Designing a minibinder against an AraC family regulator

This site asks a binder to cover exposed aromatic and aliphatic side chains while also satisfying the charged groups, amides and backbone around them. Burying a nonpolar surface is generally favorable, but burying a polar group without a partner is costly. The target is an AraC family transcriptional regulator from Parabacteroides, and the binder is a 77-residue protein with four helices.

Target sequence: MSIRYAKSRLSEEEMERNCEKIQSFLRYSDDYKNPNLCIWDISRATGITPAAISQSLNRFLKQNFFDVVNSRRLEEVKRILLSDNTSSFTIESVASDCGFRSRSTFYTAFNKLEGTSPAKWLKVALKTNKANKQIPPGG

Starting binder: SIEELVERLWLVLYREAKDKPELKRAVAELIVRGYEKLIREAIRRGDREAAERFIFELENLNQEGAEAARRLRRRLR

The two are predicted to dock like this:
């Protein structure tokens, strides 16, 4: 039997559970920042086979594994770029710190997720963030 | 065969490369190259089902695999 992609029979509930485990691992560890992250790293941490990981994400979330990893990486990039501690870093240096090995990889992933460039997104997000700070949350 | 080599390299990646970053990167690169050859061969012989299967495996391996799979998928059009 191929260890790589053994046949897998997963219920909808098992796929949802697998997706939750994978996302929890990505949220609560820094492993997404490792540019050498591969599917076996997740498999070892969660106990889920690579086939089950791929099938669960594809069928339940409609995403491949690196869409999910890059979504987590981009979440952290956005958080840093919108933080008050901004003066000494570039969009590209933040992306590198969050696990993107190359500028091309980062821009492709960002456009796939957000539909626009990082710079255009940031310009709009800073305007929105500034406006929200000026609007009282209770109203 | 190239498919058997890819299978053995997956085992090396899982069992031997856990705490060896240089080995991990080198083995993963070989796996990506192996999938690229398998996919190109499948496309050339018109075996769309095999090409799609190998693309699915490649795109979920690592970031480099996802990028290579995206490029190779365009050749199925």
């Amino acid at each position: 039997m191929s260890i790589r992609y053994a046949k897998s029979r997963l219920s909808e509930e098992e796929m949802e559970r697998n997706c939750e485990k994978i996302q929890s691992f990505l949220r609560y560890s820094d492993d997404y920042k490792n540019p050498n992250l591969c599917i076996w790293d997740i498999s070892r941490a969660t106990g889920i086979t690579p086939a089950a990981i791929s099938q669960s994400l594809n069928r339940f979330l409609k995403q491949n594994f690196f869409d999910v990893v890059n979504s987590r990486r981009l979440e952290e990039v956005k958080r840093i770029l919108l933080s008050d501690n901004t003066s000494s870093f570039t969009i590209e240096s933040v992306a590198s710190d969050c696990g993107f090995r190359s500028r091309s990889t980062f821009y492709t992933a960002f456009n796939k997720l957000e539909g626009t460039s990082p710079a255009k997104w940031l310009k709009v997000a800073l305007k929105t963030n500034k406006a929200n700070k000026q609007i009282p949350p209770g109203g | 065969s190239i498919e058997e080599l890819v299978e053995r390299l997956w085992l090396v990646l899982y069992r031997e490369a856990k705490d060896k970053p240089e080995l991990k990167r080198a083995v993963a690169e070989l796996i990506v190259r192996g999938y690229e050859k398998l996919i190109r061969e499948a496309i050339r012989r018109g075996d769309r089902e095999a090409a799609e299967r190998f693309i699915f495996e490649l795109e979920n391996l690592n970031q480099e695999g996802a990028e290579a799979a995206r490029r190779l998928r365009r050749r199925l059009r």

All structures and binding effects here come from computation, not from measurement. Each round mutates the parent sequence, meaning the best design so far, and is judged against it.

Round 1. E57R, N60R and L61N together are predicted to diminish binding sharply. In the parent, E57 forms a salt bridge with target R4, N60 hydrogen-bonds to the backbone of target F65, and L61 pairs its backbone with that of target I39. The variant has no reliable modelled placement. Charge repulsion at position 57 is plausible, but the mutations cannot be separated. The parent stays.

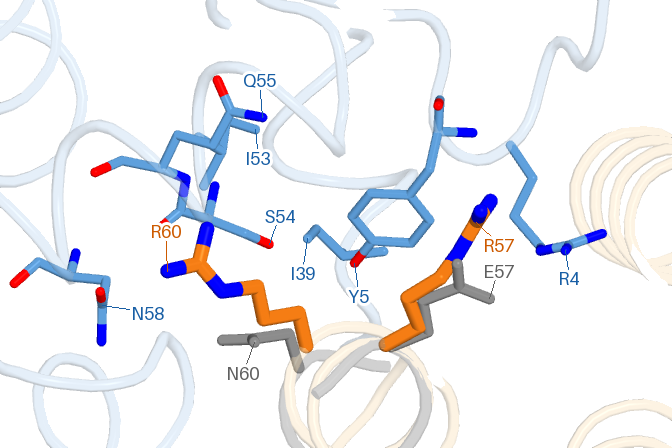
N60R and E57R are overlaid on the parent's pose near target R4, Y5 and S54, with old side chains gray, new ones orange and target residues blue. Only one of the repeated predictions is pictured each time, with dashes for its possible hydrogen bonds; the description keeps to bonds found in a majority of the models.

Round 2. With Y14T, the binder is predicted to bind far more weakly. Y14, on the first helix, lies against target W40 and R44, and its backbone hydrogen-bonds to R44. The variant's position is uncertain, but threonine is probably too short to replace the ring's broad contact. Tyrosine is kept.

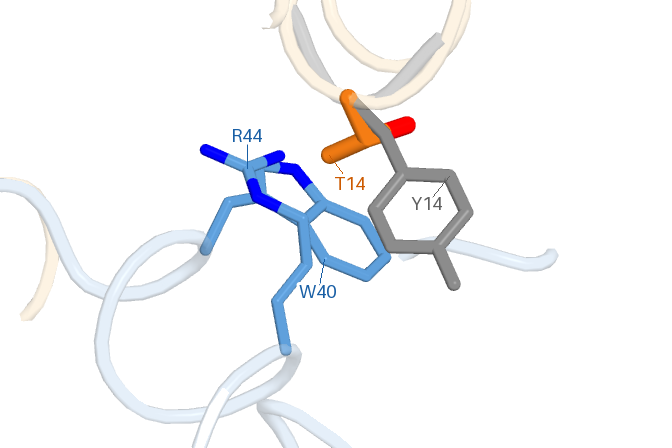
Y14T is overlaid on the parent's pose beside target W40 and R44.

Round 3. N62T is predicted to be strongly deleterious in this parent. N62, in the loop before the last helix, rests against target C38 and F66, which threonine only grazes. Binder N60 gains a hydrogen bond to target S54, but L13, K18 and E59 lose contact with target W40, R44 and N64, respectively. These scattered losses suggest a shift across the interface, and the mutation is set aside.

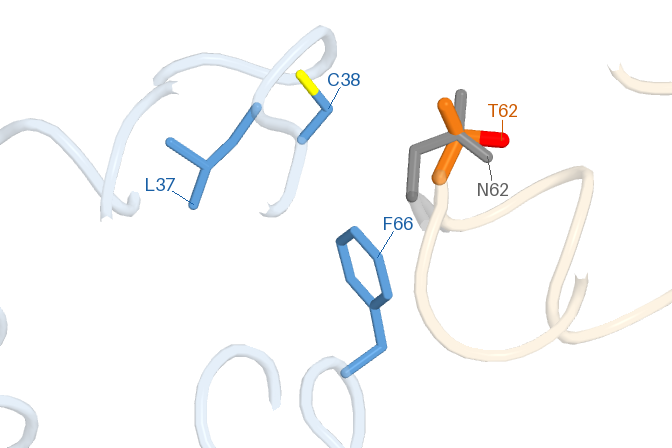
N62T is shown with target L37, C38 and F66.

Round 4. E67W is predicted to cause a large drop in binding and is rejected. E67, on the last helix, touches and hydrogen-bonds to target T105. No dependable complex emerges with tryptophan, whose bulky ring may fit poorly where a slimmer side chain accepts a hydrogen bond.

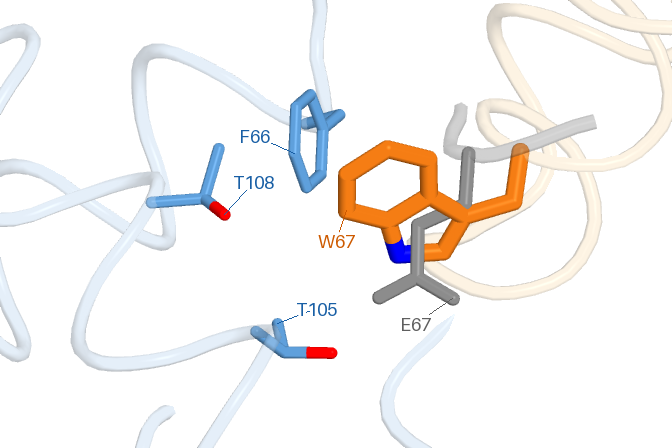
E67W is shown near target F66, T105 and T108.

Round 5. The K24Y variant is predicted to bind much more weakly. From the second helix, K24 hydrogen-bonds to the backbone of target N36 and forms a salt bridge with target D41. The variant cannot be placed reliably, perhaps because a rigid ring cannot reach both partners as a flexible polar chain can. Lysine stays.

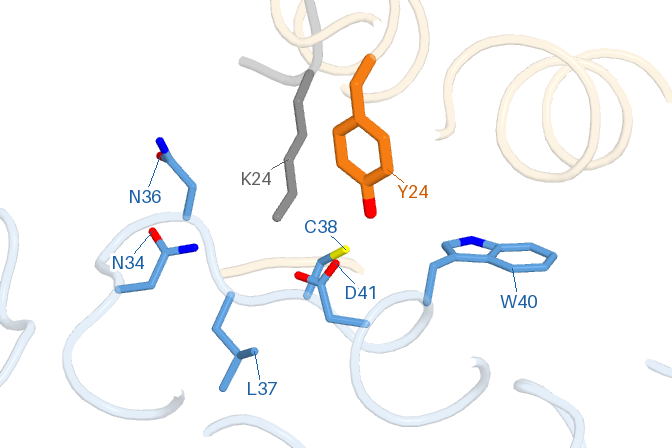
K24Y is shown with target N36, D41 and their neighbors.

Round 6. Combining E7V, N60Q and N62L is predicted to be highly deleterious. Valine cannot reproduce E7's polar bonds to target S2, I3 and R4. Glutamine lengthens the amide that meets target F65, and leucine makes position 62 nonpolar beside target C38 and F66. With the binding geometry unresolved, no single cause stands out, and all are discarded.

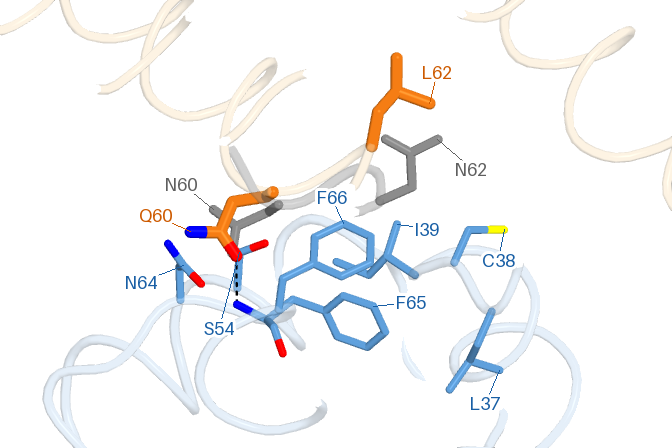
N60Q and N62L are shown near target C38, S54, F65 and F66.

Round 7. K24M, L61I and N62Q are jointly predicted to diminish binding greatly. Methionine lacks the amine that engages target N36 and D41, isoleucine branches close to the backbone that bonds to target I39, and glutamine needs more room by target C38. Any of these could matter, since the model settles on no clear arrangement. The parent is unchanged.

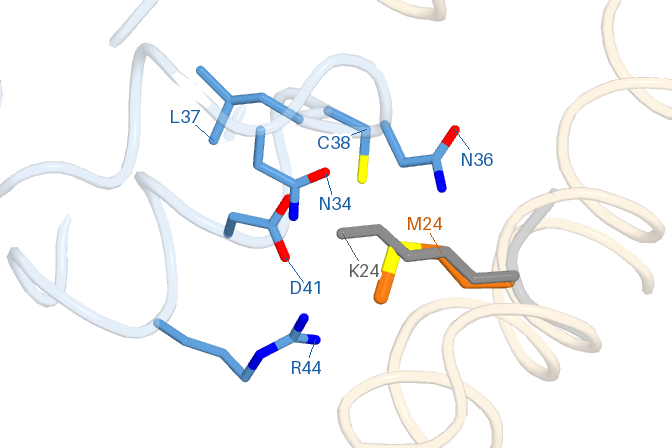
K24M is overlaid on the parent's pose near target N36, C38 and D41.

Round 8. Carrying L13Q, Q63E and A66G, the binder is predicted to bind more weakly. Position 13 keeps target W40 but loses C38. Position 63 trades its hydrogen bond to target N70 for one to T105, and position 66 gives up a faint touch on target F66. Binder I31 and L61 now reach target W40, while contacts with target I39, R101 and F66 fall away elsewhere. Glycine may also destabilize the helix. None of the mutations is kept.

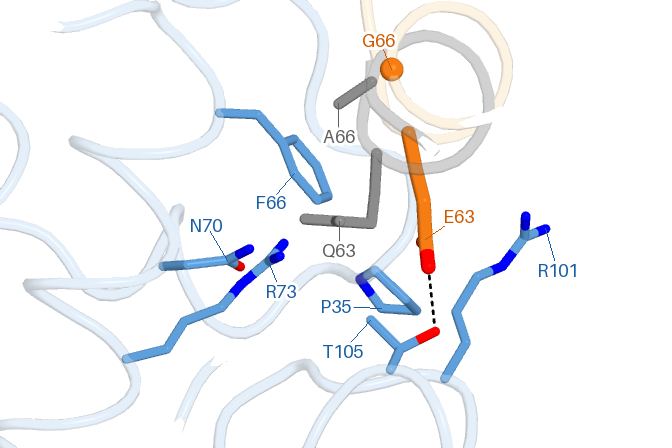
Q63E and A66G are shown near target F66, N70 and T105.

Round 9. N60T alone is predicted to diminish binding severely, so asparagine stays. N60, on the third helix, sits against target S54 and F65 and hydrogen-bonds to the F65 backbone. The threonine variant has no trustworthy placement. Its shorter, branched side chain probably cannot match the amide's geometry.

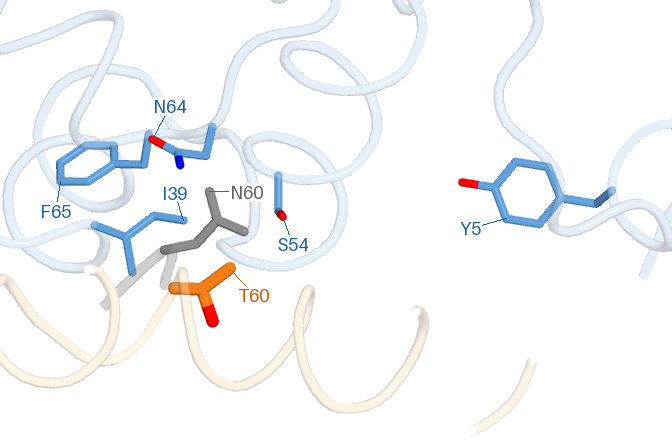
N60T is shown with target S54, N64 and F65.

Round 10. K18L is predicted to boost binding. In the loop after the first helix, lysine touches only target R44, whereas leucine touches both R44 and W40. Binder D19 gains a salt bridge to that arginine, although Y14 loses its backbone hydrogen bond to it. Removing a positive charge beside R44 while covering more of W40 likely explains the gain. This variant becomes the parent sequence.

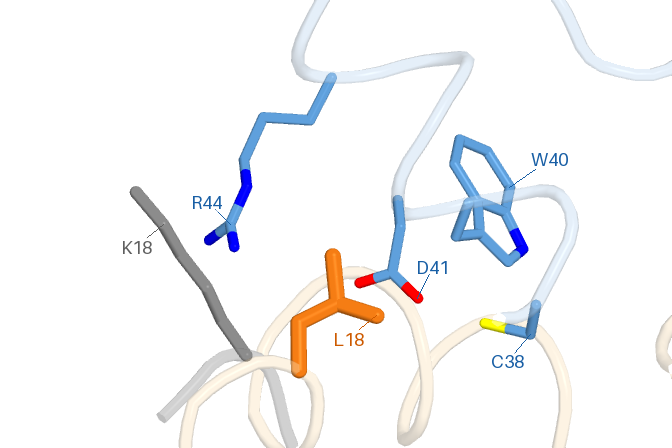
K18L is shown with target C38, W40, D41 and R44.

Round 11. E7Y, L13V and R25L together are predicted to be very deleterious. In this parent, E7 only brushes target M1 and R4, L13 lies against target C38 and W40, and R25 sits near the like charge of target R101. Removing that repulsion looks helpful, and shortening L13 looks costly, but the variant yields no dependable complex to test either idea. It is dropped.

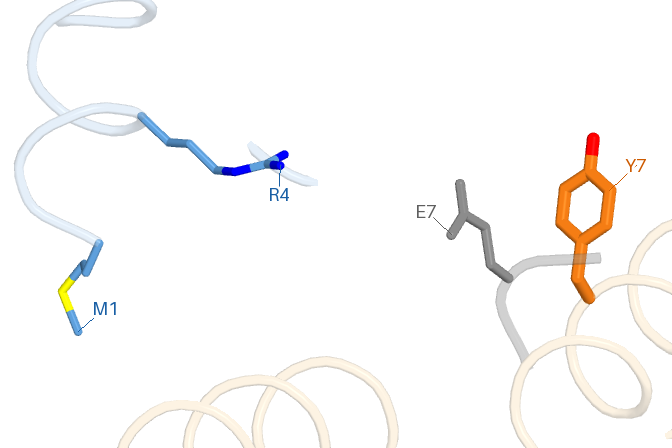
E7Y is shown beside target M1 and R4.

Round 12. With D19S, F56Q and E57R, the design is predicted to bind far more weakly and is not kept. The mutations remove the acids paired with target R44 and R4, along with the ring resting against target S54 and N58. The variant's placement is uncertain. E57R also appears in round 1, but its own effect is never isolated.

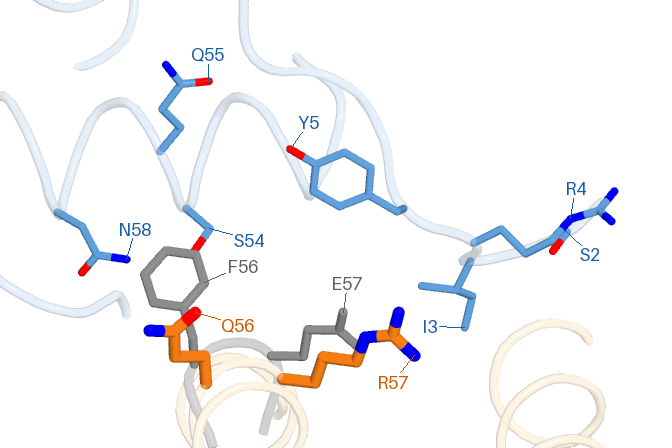
E57R and F56Q are shown near target R4, Y5, S54 and N58.

Round 13. Y35L is predicted to weaken binding markedly. Y35, on the second helix, hydrogen-bonds to target R4, while leucine makes no lasting target contact. Binder W10 also loses target Y5 and I39, and L13 loses target C38. The tyrosine may therefore help position the first helix as well, and it is retained.

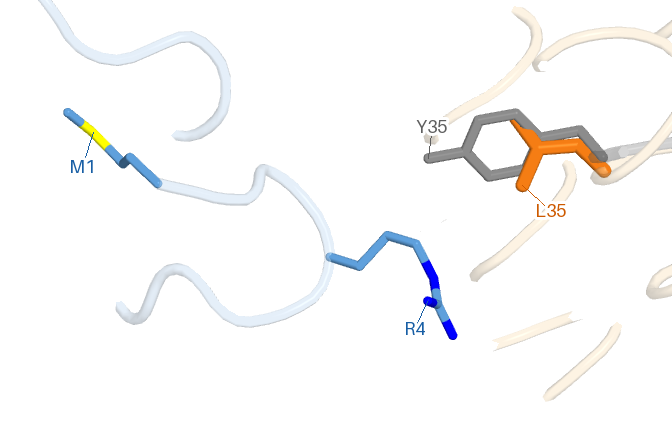
Y35L is shown with target M1 and R4.

Round 14. N62T, now made alongside L18, is predicted to be beneficial and joins the parent sequence. Threonine keeps the contact with target C38 and gives up F66, which does not itself explain an improvement. The wider losses of round 3 do not recur. Perhaps L18 steadies the interface, so that the same mutation has a different effect.

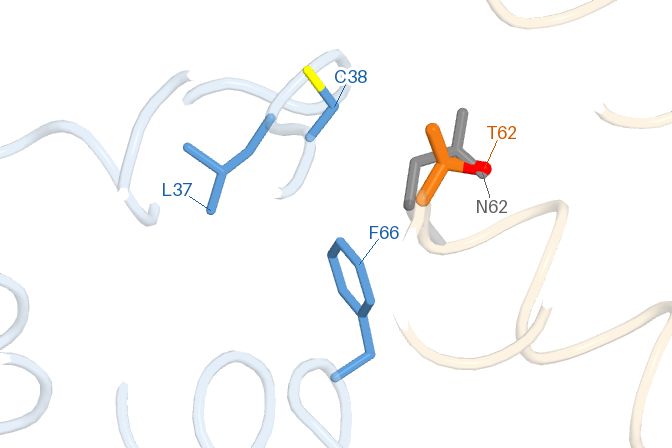
N62T is shown beside target L37, C38 and F66.

Round 15. The W10K, A28M and L61A variant is predicted to bind more tightly and becomes the parent. Of the target residues that W10 touches (R4, Y5, I39, W40 and P50), lysine keeps only W40. M28 reaches target N36 and C38, where alanine had no lasting contact. A61 preserves the backbone hydrogen bond to target I39 and now touches W40. Binder Y14 gains target S43 and R44, and L18 gains target D41, while L13 and T62 lose target C38 and E57 loses target Y5. The binder may be reseating around W40, but the credit belongs to the combination.

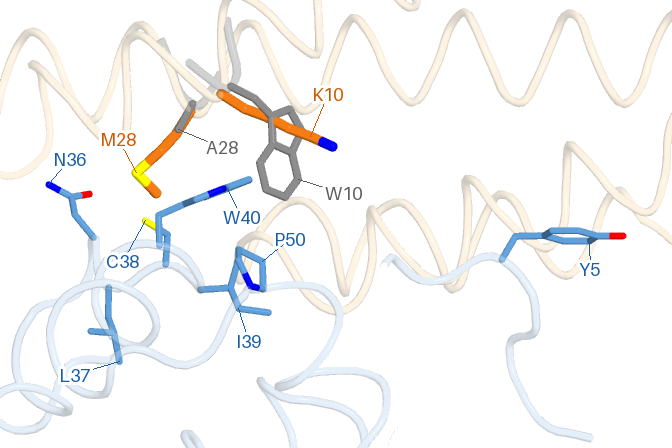
W10K and A28M are shown near target N36, C38, I39 and W40.

Round 16. M28K, N60R and Q63P are predicted to diminish binding drastically. They put a charge against target N36 and C38, replace the amide bonded to target F65, and remove the one bonded to target N70. Proline may also distort the last helix. No reliable structure distinguishes these possibilities, and the parent stands.

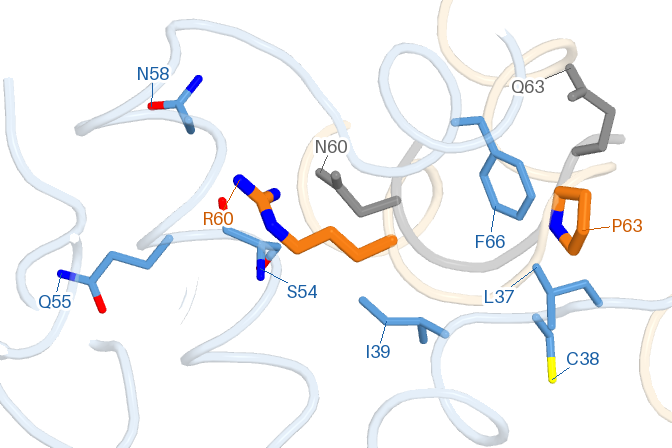
N60R and Q63P are overlaid on the parent's pose near target S54, N58 and F66.

Round 17. K24Q is predicted to be roughly neutral, and lysine remains. Glutamine still bonds to the backbone of target N36 and replaces the salt bridge to target D41 with a hydrogen bond. The backbone of binder P21 also gains a bond to N36. Taken with round 5, this suggests that flexible hydrogen bonding matters more here than charge.

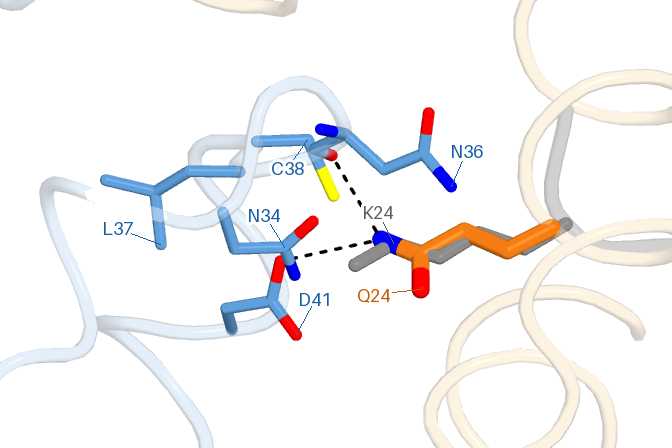
K24Q is shown with target N36, D41 and nearby residues.

Round 18. E67Q is predicted to leave binding about the same and is not adopted. Glutamine keeps the hydrogen bond to target T105, and binder E64 gains a salt bridge with target R101. Position 67 appears to need a suitably shaped polar group, with charge optional.

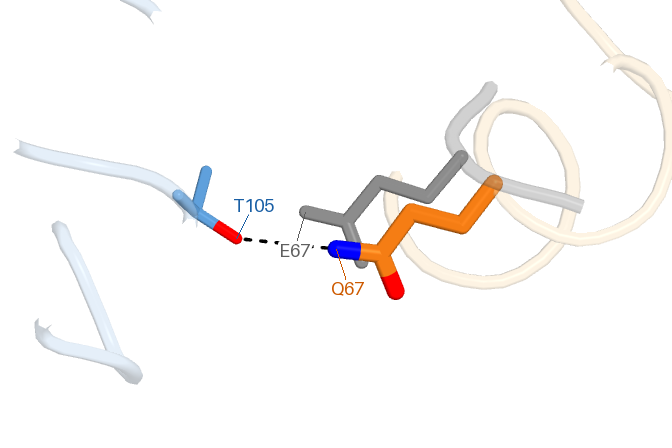
E67Q is shown with target T105.

The best design comes from round 15 and carries W10K, K18L, A28M, L61A and N62T. It is predicted to bind far more tightly than the starting binder, with a confidently modelled interface.

Final binder: SIEELVERLKLVLYREALDKPELKRAVMELIVRGYEKLIREAIRRGDREAAERFIFELENATQEGAEAARRLRRRLR

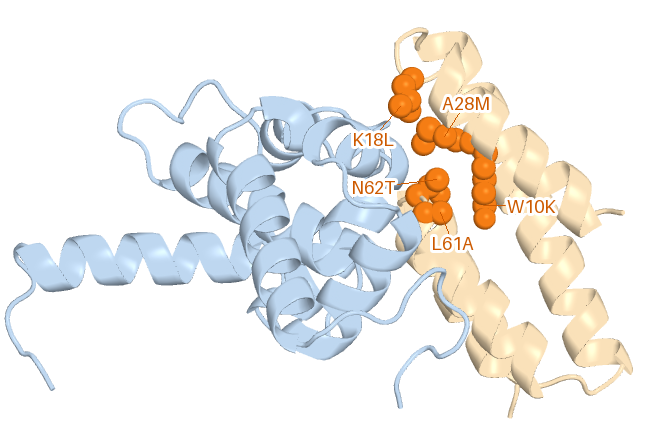
The final complex is shown with the target pale blue, the binder pale orange and the side chains that differ from the start as orange spheres.

The predictions favor a binder that surrounds target W40 with largely nonpolar contacts, here from K10, L13, Y14, L18, I31 and A61. Single mutations support a large ring at position 14 and leucine over lysine at 18, next to the salt bridge from D19 to target R44. Methionine at 28 and alanine at 61 are supported only together with K10.

Around that center, the predictions favor well-fitted polar groups: lysine or glutamine at 24 for target N36 and D41, asparagine at 60 for the target F65 backbone, and glutamate or glutamine at 67 for target T105. Binder Q63 bonds to target N70, the backbone at 61 pairs with target I39, and F56 covers target S54 and N58. The changes to avoid are bulky aromatics at 24 or 67, threonine at 14 or 60, and leucine at 35, although Y35 makes no contact in the final model. Threonine at 62 is favored only after K18L, so a mutation's predicted value can depend on the sequence around it.